# Nanobody recognition of the roco10 RGS domain

The target is the RGS domain of the probable inactive serine/threonine-protein kinase roco10 from Dictyostelium discoideum.

Target sequence: MVVLNNKQSTTYKAFYTHMQSEFNEENLMFYEAIKTFKSLPNQTPDDREIIKIQSKKIYQVFIGENAPKEINLPFLLKKELKNKIDFPDGPSVTVFNDTLTFVISSIEDSFHRFKFTVPTTNKNG

Starting nanobody, numbered sequentially along the chain: EVQLLESGGGLVQPGGSLRLSCAASGFPVPFFAMSWVRQAPGKGPEWVSGIDVFDGSTYYADSVQGRFTISRDNSKNTLYLQMNSLRAEDTAVYYCARDLLLDLPPPGNPRYISSRGQGTLVTVSS

Predicted structure:
């Protein structure tokens, strides 16, 4: 989704406000969290431990039971993700890719509606 | 493009107060863990304070606990550091930083800082 790669403050802020009005900002927060997660350094054992910890935090915040920023995911996808995160060796930085594909679809639907909510009529006159 | 612009530094007497601001652009501040890091002349960087992503939990280095308060204003996309009871050893350039980590304790590892600003100088002197 090209608009999410161009975070010009005005347009991005307007879209963020639109997502809030649809109670859908959690999907955008998740998208940004995954971009940050995938940019984590991955060269040392400490880096790999941080990746494991961060993946569990993302799951706790967005996906798990009673997640404070719960995103709407199918049960099977949640279960598969938890299994990968709980692997003894920890997950790769790509562990959320399937989840991200699902979430991007929801963000694109909201962006389509946002484009139709941009003011087109000036009532001053 | 991510930009962080610190302001509010200056000369202050011991015991005084300053409020630092960090205007952020190119990203929404609430989506990222944010930190204040300081660097005294001739010293390495020292993490000062951080605010966690989403729930806004705050964390402080022992050296500033009880004297400094980190906060954010999401409507202005701005991070703040209220510094009270300032001491000579607080003299440093203060940087606002965006962290790669969602959970900050113990935060501020330079390896996991993705961006920082140019800094604002705080001088505490009689």
């Amino acid at each position: 989704m090209v608009v999410l790669n161009n975070k010009q403050s005005t347009t991005y802020k307007a879209f963020y406000t639109h997502m809030q009005s649809e109670f859908n900002e959690e999907n955008l927060m998740f998208y940004e969290a995954i971009k940050t997660f995938k940019s984590l350094p991955n060269q040392t054992p400490d880096d790999r431990e941080i990746i494991k910890i961060q993946s569990k935090k993302i799951y706790q915040v967005f996906i798990g039971e009673n997640a404070p920023k719960e995103i709407n995911l199918p049960f099977l996808l949640k279960k598969e993700l938890k299994n990968k995160i709980d692997f003894p060796d920890g997950p790769s930085v790509t562990v959320f890719n399937d989840t991200l594909t699902f979430v991007i679809s929801s963000i694109e639907d909201s962006f389509h509606r946002f484009k139709f909510t941009v003011p087109t009529t000036n009532k001053n006159g | 493009e991510v930009q962080l612009l610190e302001s509010g530094g200056g000369l202050v007497q011991p015991g005084g107060s300053l409020r630092l601001s960090c205007a952020a652009s190119g990203f929404p501040v609430p989506f990222f863990a944010m930190s204040w890091v300081r660097q005294a002349p001739g010293k390495g960087p020292e993490w000062v304070s951080g605010i966690d992503v989403f729930d806004g939990s705050t964390y402080y280095a022992d050296s500033v606990q009880g004297r400094f308060t980190i906060s954010r204003d999401n409507s202005k996309n701005t991070l703040y550091l209220q510094m009270n009871s300032l001491r000579a050893e607080d003299t440093a350039v203060y940087y606002c930083a965006r962290d790669l980590l969602l959970d900050l304790p113990p935060p501020g590892n330079p390896r996991y800082i993705s961006s920082r600003g140019q800094g604002t100088l705080v001088t505490v002197s009689s």

All structures and binding effects described here are computed rather than measured.

## Nonpolar and aromatic contacts of CDR1 and CDR3

The first trial mutates binder leucine 100 to asparagine in CDR3, where the leucine rests against target Thr36 and Leu40. Predicted binding is weaker than for the template, meaning the best design so far, here the starting nanobody. The variant has no reliable pose, but a polar amide probably replaces this nonpolar contact poorly.

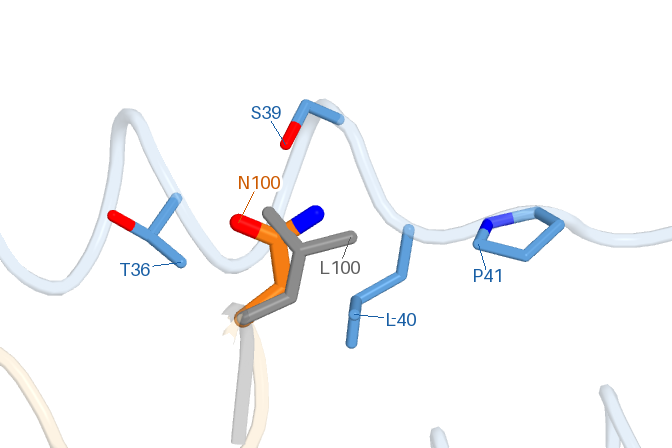
Leucine 100 to asparagine near target Thr36 and Leu40, with the old side chain gray, the new one orange and target residues blue. Here and below, any dashes link polar atoms that lie close in one sampled model; the text follows the consensus of the predictions, so the two can differ.

In CDR1, binder phenylalanine 31 to valine replaces a ring that touches target Tyr16, Leu28, Met29 and Glu32. The valine form is predicted to grip the target less tightly. Its placement is uncertain, though valine seems too short to span these helical residues.

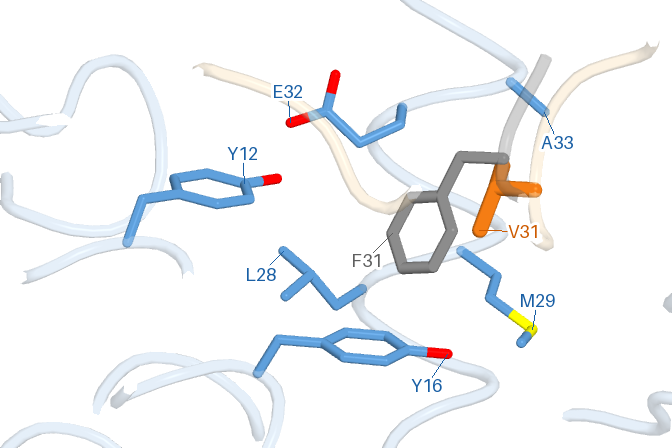
Phenylalanine 31 to valine, with target Tyr16, Leu28, Met29 and Glu32.

Binder tyrosine 112 to asparagine alters a CDR3 residue that lies against target Pro41 and Ile50 and hydrogen bonds to Asp47. By the model's reckoning, this variant is a far weaker binder than the template. No dependable pose emerges. Asparagine can form hydrogen bonds, but presumably lacks the reach and packing surface needed here.

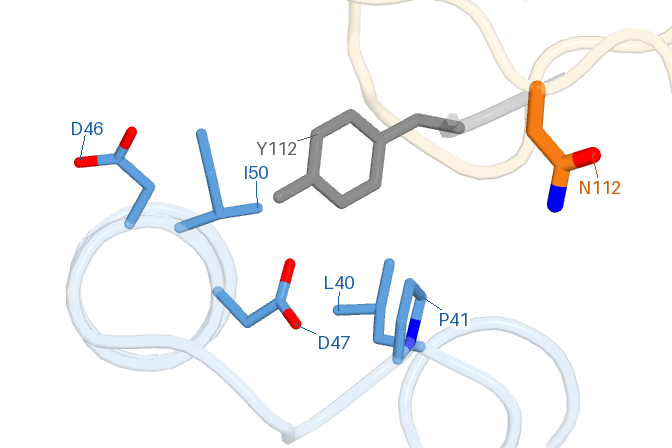
Tyrosine 112 to asparagine, laid onto the template's pose, with target Pro41, Asp47 and Ile50.

Binder leucine 101 to histidine changes the CDR3 side chain that meets target Gln54. With histidine, the binder is expected to hold the target less firmly. The new contacts are uncertain, but a rigid, polar ring may fit less well than leucine.

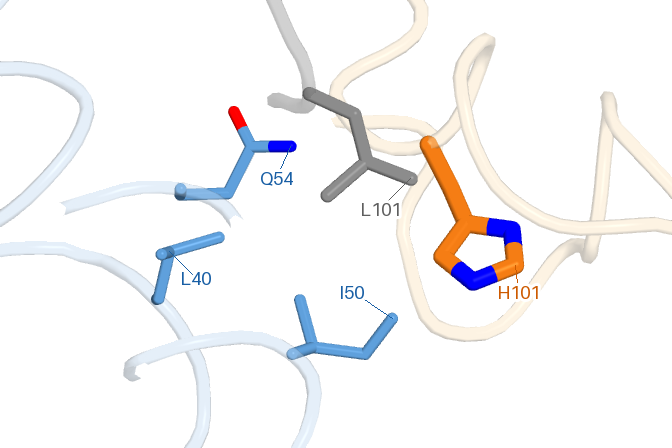
Leucine 101 to histidine, laid onto the template's pose, with target Leu40, Ile50 and Gln54.

## The middle of CDR3

Still on the starting design, binder aspartate 103 to threonine replaces a residue that leans on target Lys57 and forms a salt bridge with it. The mutation likely makes a tighter binder, and the variant becomes the template.

Thr103 still touches Lys57, without the charge pair. Binder Leu102 gains contact with target Thr36, while binder Leu100 leaves target Leu40. The loop may settle more favorably, and an exposed salt bridge is often worth little because water competes for both charges.

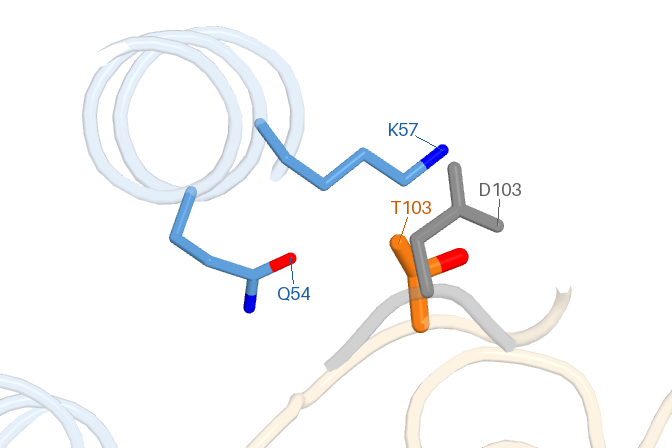
Aspartate 103 to threonine, with target Gln54 and Lys57.

Binder proline 110 to leucine concerns a position with no persistent target contact. Predicted affinity rises, and Leu110 is carried forward. The leucine makes no persistent contact either, so the contacts do not explain the gain.

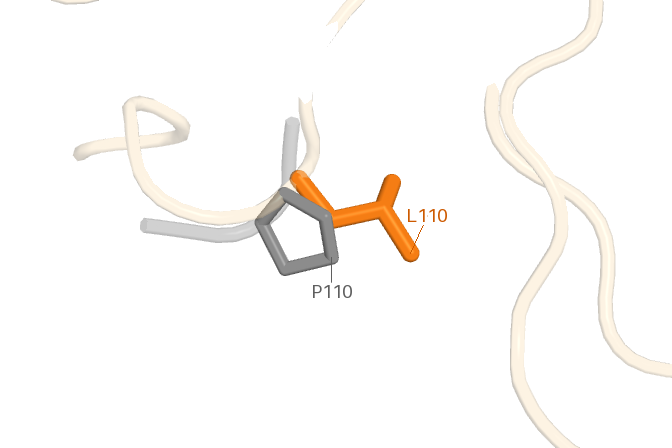
Proline 110 to leucine, with no target residue close enough to draw.

## CDR1 and the contact at target Asp47

The next trial pairs binder valine 29 to leucine with proline 30 to isoleucine. Neither original residue touches the target steadily. Against the template, computed binding is stronger, and both mutations are kept.

Ile30 now meets target Tyr16, and binder Phe31 adds target Tyr12, while Leu29 has no steady partner. A broader nonpolar patch is a plausible cause, although this trial cannot divide the credit.

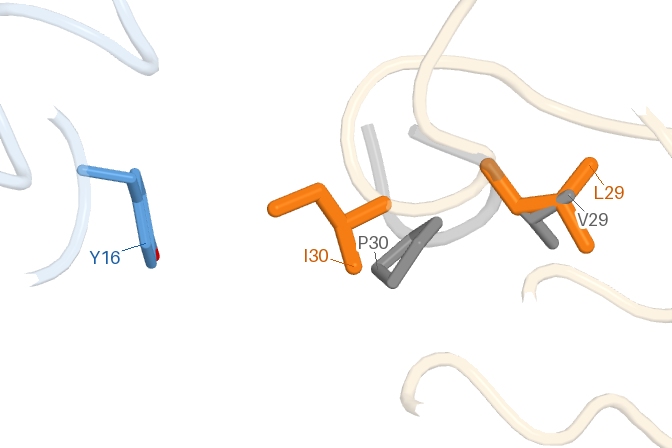
Valine 29 to leucine and proline 30 to isoleucine, with target Tyr16.

Binder isoleucine 30 to proline is then combined with tyrosine 112 to arginine. The isoleucine touches target Tyr16, and the tyrosine engages target Pro41, Asp47 and Ile50. This form is predicted to grip far less tightly, and it cannot be placed with confidence. Arginine could in principle pair with Asp47, but may not replace the ring's packing. Either mutation could contribute.

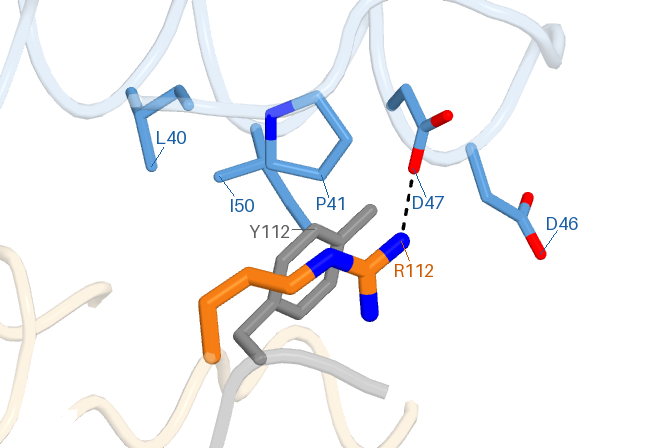
Tyrosine 112 to arginine, with target Pro41, Asp47 and Ile50.

Binder proline 28 to alanine trims a CDR1 residue that contacts target Lys7 and Tyr12. The model rates the variant about as good a binder as the template, which stays unchanged. Ala28 keeps Lys7 but loses Tyr12, suggesting that proline's contact with that ring adds little.

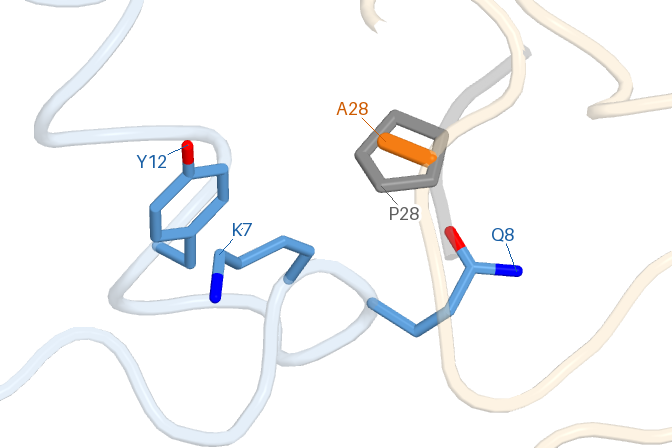
Proline 28 to alanine, with target Lys7, Gln8 and Tyr12.

Binder tyrosine 112 to aspartate returns to the ring beside target Pro41, Asp47 and Ile50. With aspartate, the binder is expected to hold the target far less firmly. There is no trustworthy pose. Loss of the ring is common to all the replacements here, and a negative charge may also be repelled by target Asp46 and Asp47.

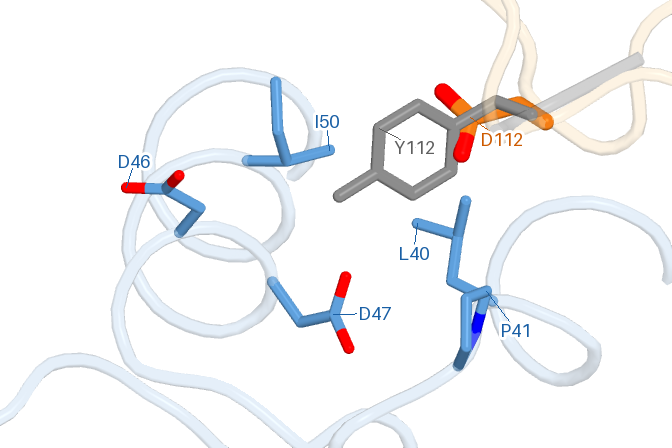
Tyrosine 112 to aspartate, laid onto the template's pose, with target Pro41, Asp46, Asp47 and Ile50.

## The target surface from Ile50 to Phe62

Binder leucine 101 to histidine is tried on the current template, where the leucine still touches target Gln54. The mutation likely makes a looser binder. His101 lies against target Ile50 instead, while binder Leu100 gains target Ser39 and binder Pro28 loses target Lys7. The same outcome on two templates suggests that leucine suits this site better.

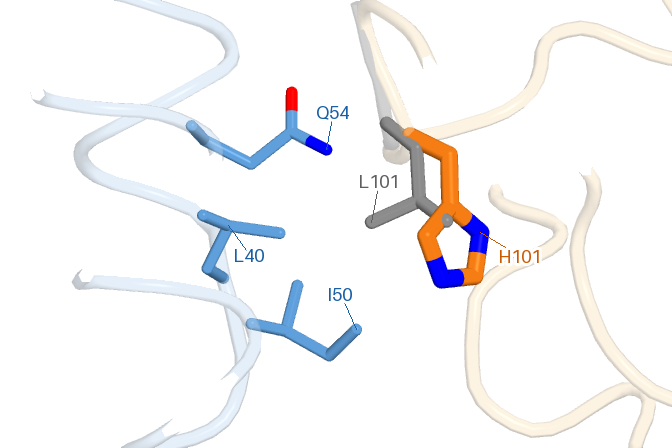
Leucine 101 to histidine, with target Leu40, Ile50 and Gln54.

In CDR2, binder phenylalanine 54 to valine replaces a ring seated against target Ala33, Val61 and Phe62. Computed affinity falls sharply. Val54 reaches only Val61, probably leaving much of this hydrophobic patch uncovered. Contacts also shift elsewhere: binder Leu102, for example, loses target Ala33 and Thr36, while binder Leu100 picks up Thr36 and Leu40.

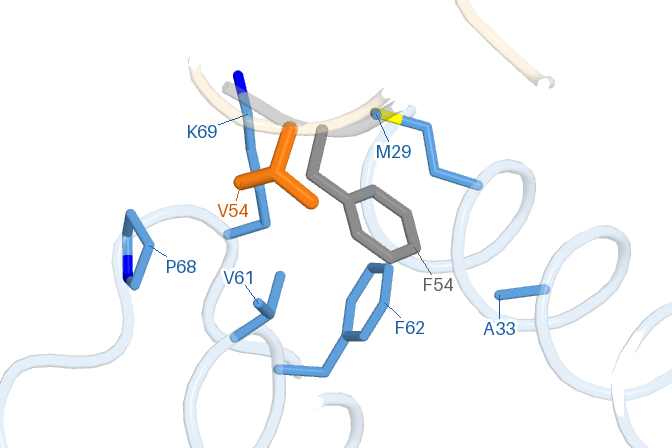
Phenylalanine 54 to valine, with target Ala33, Val61 and Phe62.

## CDR1 alongside the other loops

Binder proline 28 to leucine comes together with leucine 100 to asparagine. The proline contacts target Lys7 and Tyr12, whereas Leu100 by now only grazes target Thr36, Ser39, Leu40 and Pro41. Predicted binding is stronger than for the template, and both mutations are carried forward.

Binder Leu28 lies across target Ser9, Tyr12 and Lys13, while Asn100 only skims the surface. The wider contact at position 28 may supply the gain, though no variant isolates it. Asparagine may cost less than in the first trial because the leucine it replaces is already largely disengaged.

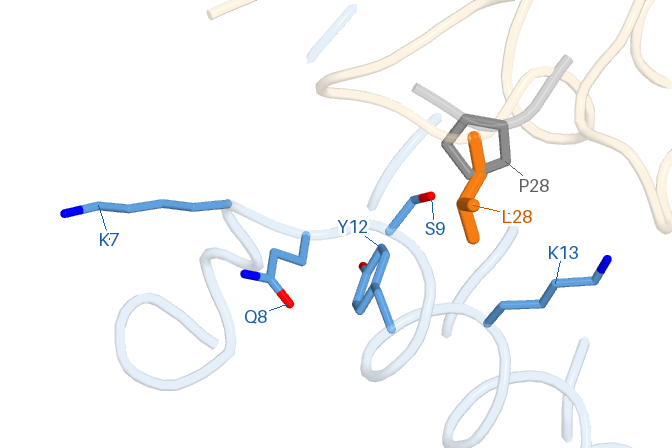
Proline 28 to leucine, with target Lys7, Ser9, Tyr12 and Lys13.

Binder isoleucine 30 to glycine removes the side chain resting on target Tyr16. The glycine form is predicted to grip less tightly. Gly30 merely brushes target Met29, binder Phe31 loses target Tyr12, and binder Phe54 loses target Ala33. Binder Leu28 reaches Tyr16 and binder Asn100 hydrogen bonds to target Ser39, but these apparently do not offset the lost packing and glycine's flexibility.

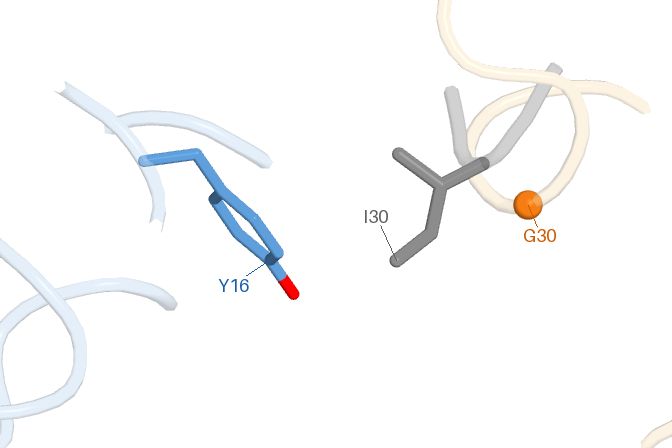
Isoleucine 30 to glycine, with target Tyr16.

Binder phenylalanine 31 to tyrosine is paired with arginine 111 to leucine in CDR3. The ring contacts target Tyr12, Tyr16, Leu28, Met29 and Glu32, and the arginine forms a salt bridge with target Asp47. By the model's reckoning, the variant is a far weaker binder, with no reliable pose. A crowded hydroxyl, the missing charge pair or both could be responsible.

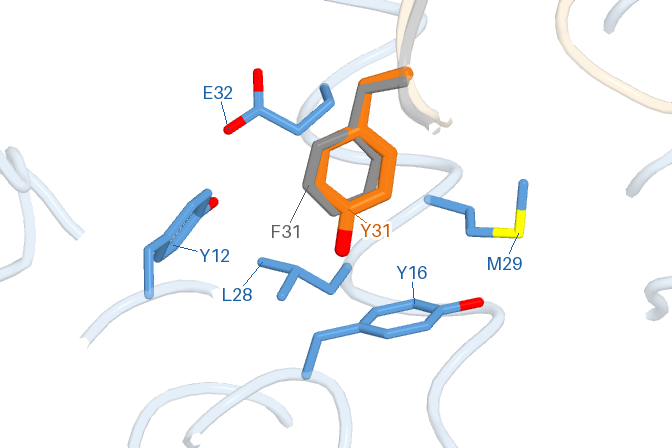
Phenylalanine 31 to tyrosine, laid onto the template's pose, with target Tyr12, Tyr16, Leu28, Met29 and Glu32.

Binder leucine 28 to serine accompanies phenylalanine 54 to tyrosine. The leucine touches target Ser9, Tyr12 and Lys13, and the ring touches target Ala33, Lys57, Val61 and Phe62. With both mutations, the binder is expected to hold the target far less firmly. Ser28 makes no lasting contact, and Tyr54 loses Ala33 while keeping the rest. Added polarity at either packing site may account for the loss.

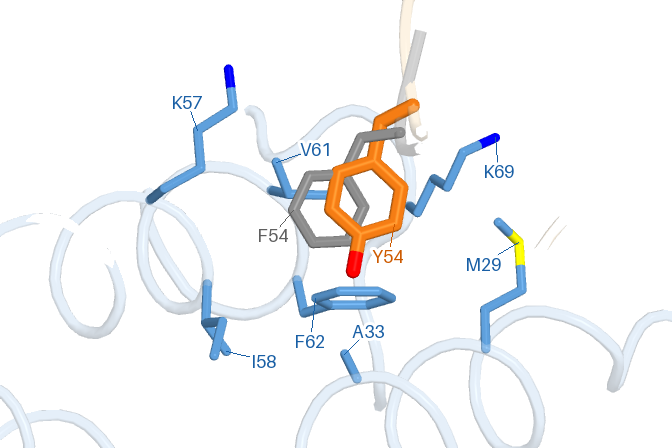
Phenylalanine 54 to tyrosine, with target Ala33, Lys57, Val61 and Phe62.

## The whole interface

The best design carries Leu28, Leu29, Ile30, Asn100, Thr103 and Leu110. It is predicted to bind far better than the starting nanobody, and its interface is modelled with confidence.

Its sequence is: EVQLLESGGGLVQPGGSLRLSCAASGFLLIFFAMSWVRQAPGKGPEWVSGIDVFDGSTYYADSVQGRFTISRDNSKNTLYLQMNSLRAEDTAVYYCARDNLLTLPPPGNLRYISSRGQGTLVTVSS

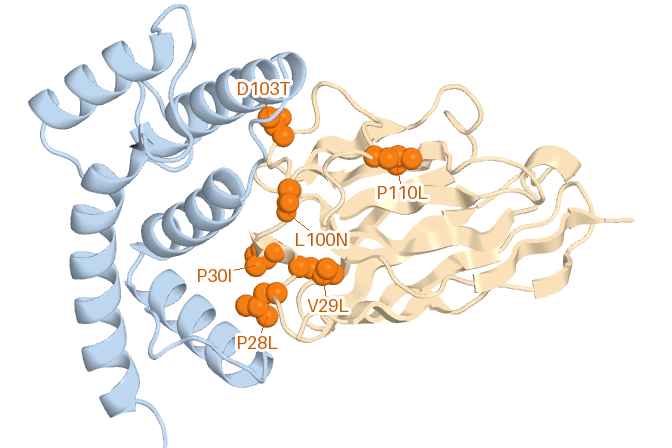
The final complex, with the target pale blue, the binder pale orange and side chains that differ from the start as orange spheres.

The predictions favor an aromatic anchor in each binder loop. Phe31 covers the target patch around Tyr16 and Met29, Phe54 covers target Ala33, Val61 and Phe62, and Tyr112 combines packing against target Pro41 and Ile50 with a hydrogen bond to Asp47.

Around these, they favor large aliphatic side chains at binder positions 28, 30 and 101, and threonine over aspartate at 103. Leucine is preferred to proline at 110, for reasons the contacts do not reveal. The best design also has backbone hydrogen bonds from binder Leu102 and Thr103 to target Gln54, and a salt bridge from binder Arg111 to target Asp47, though none is tested alone.

The predictions argue against shrinking the aromatic anchors, placing a charge at binder position 112, or using glycine at 30 or histidine at 101. Tyrosine at 31 or 54 also warrants caution, although that evidence comes only from paired mutations.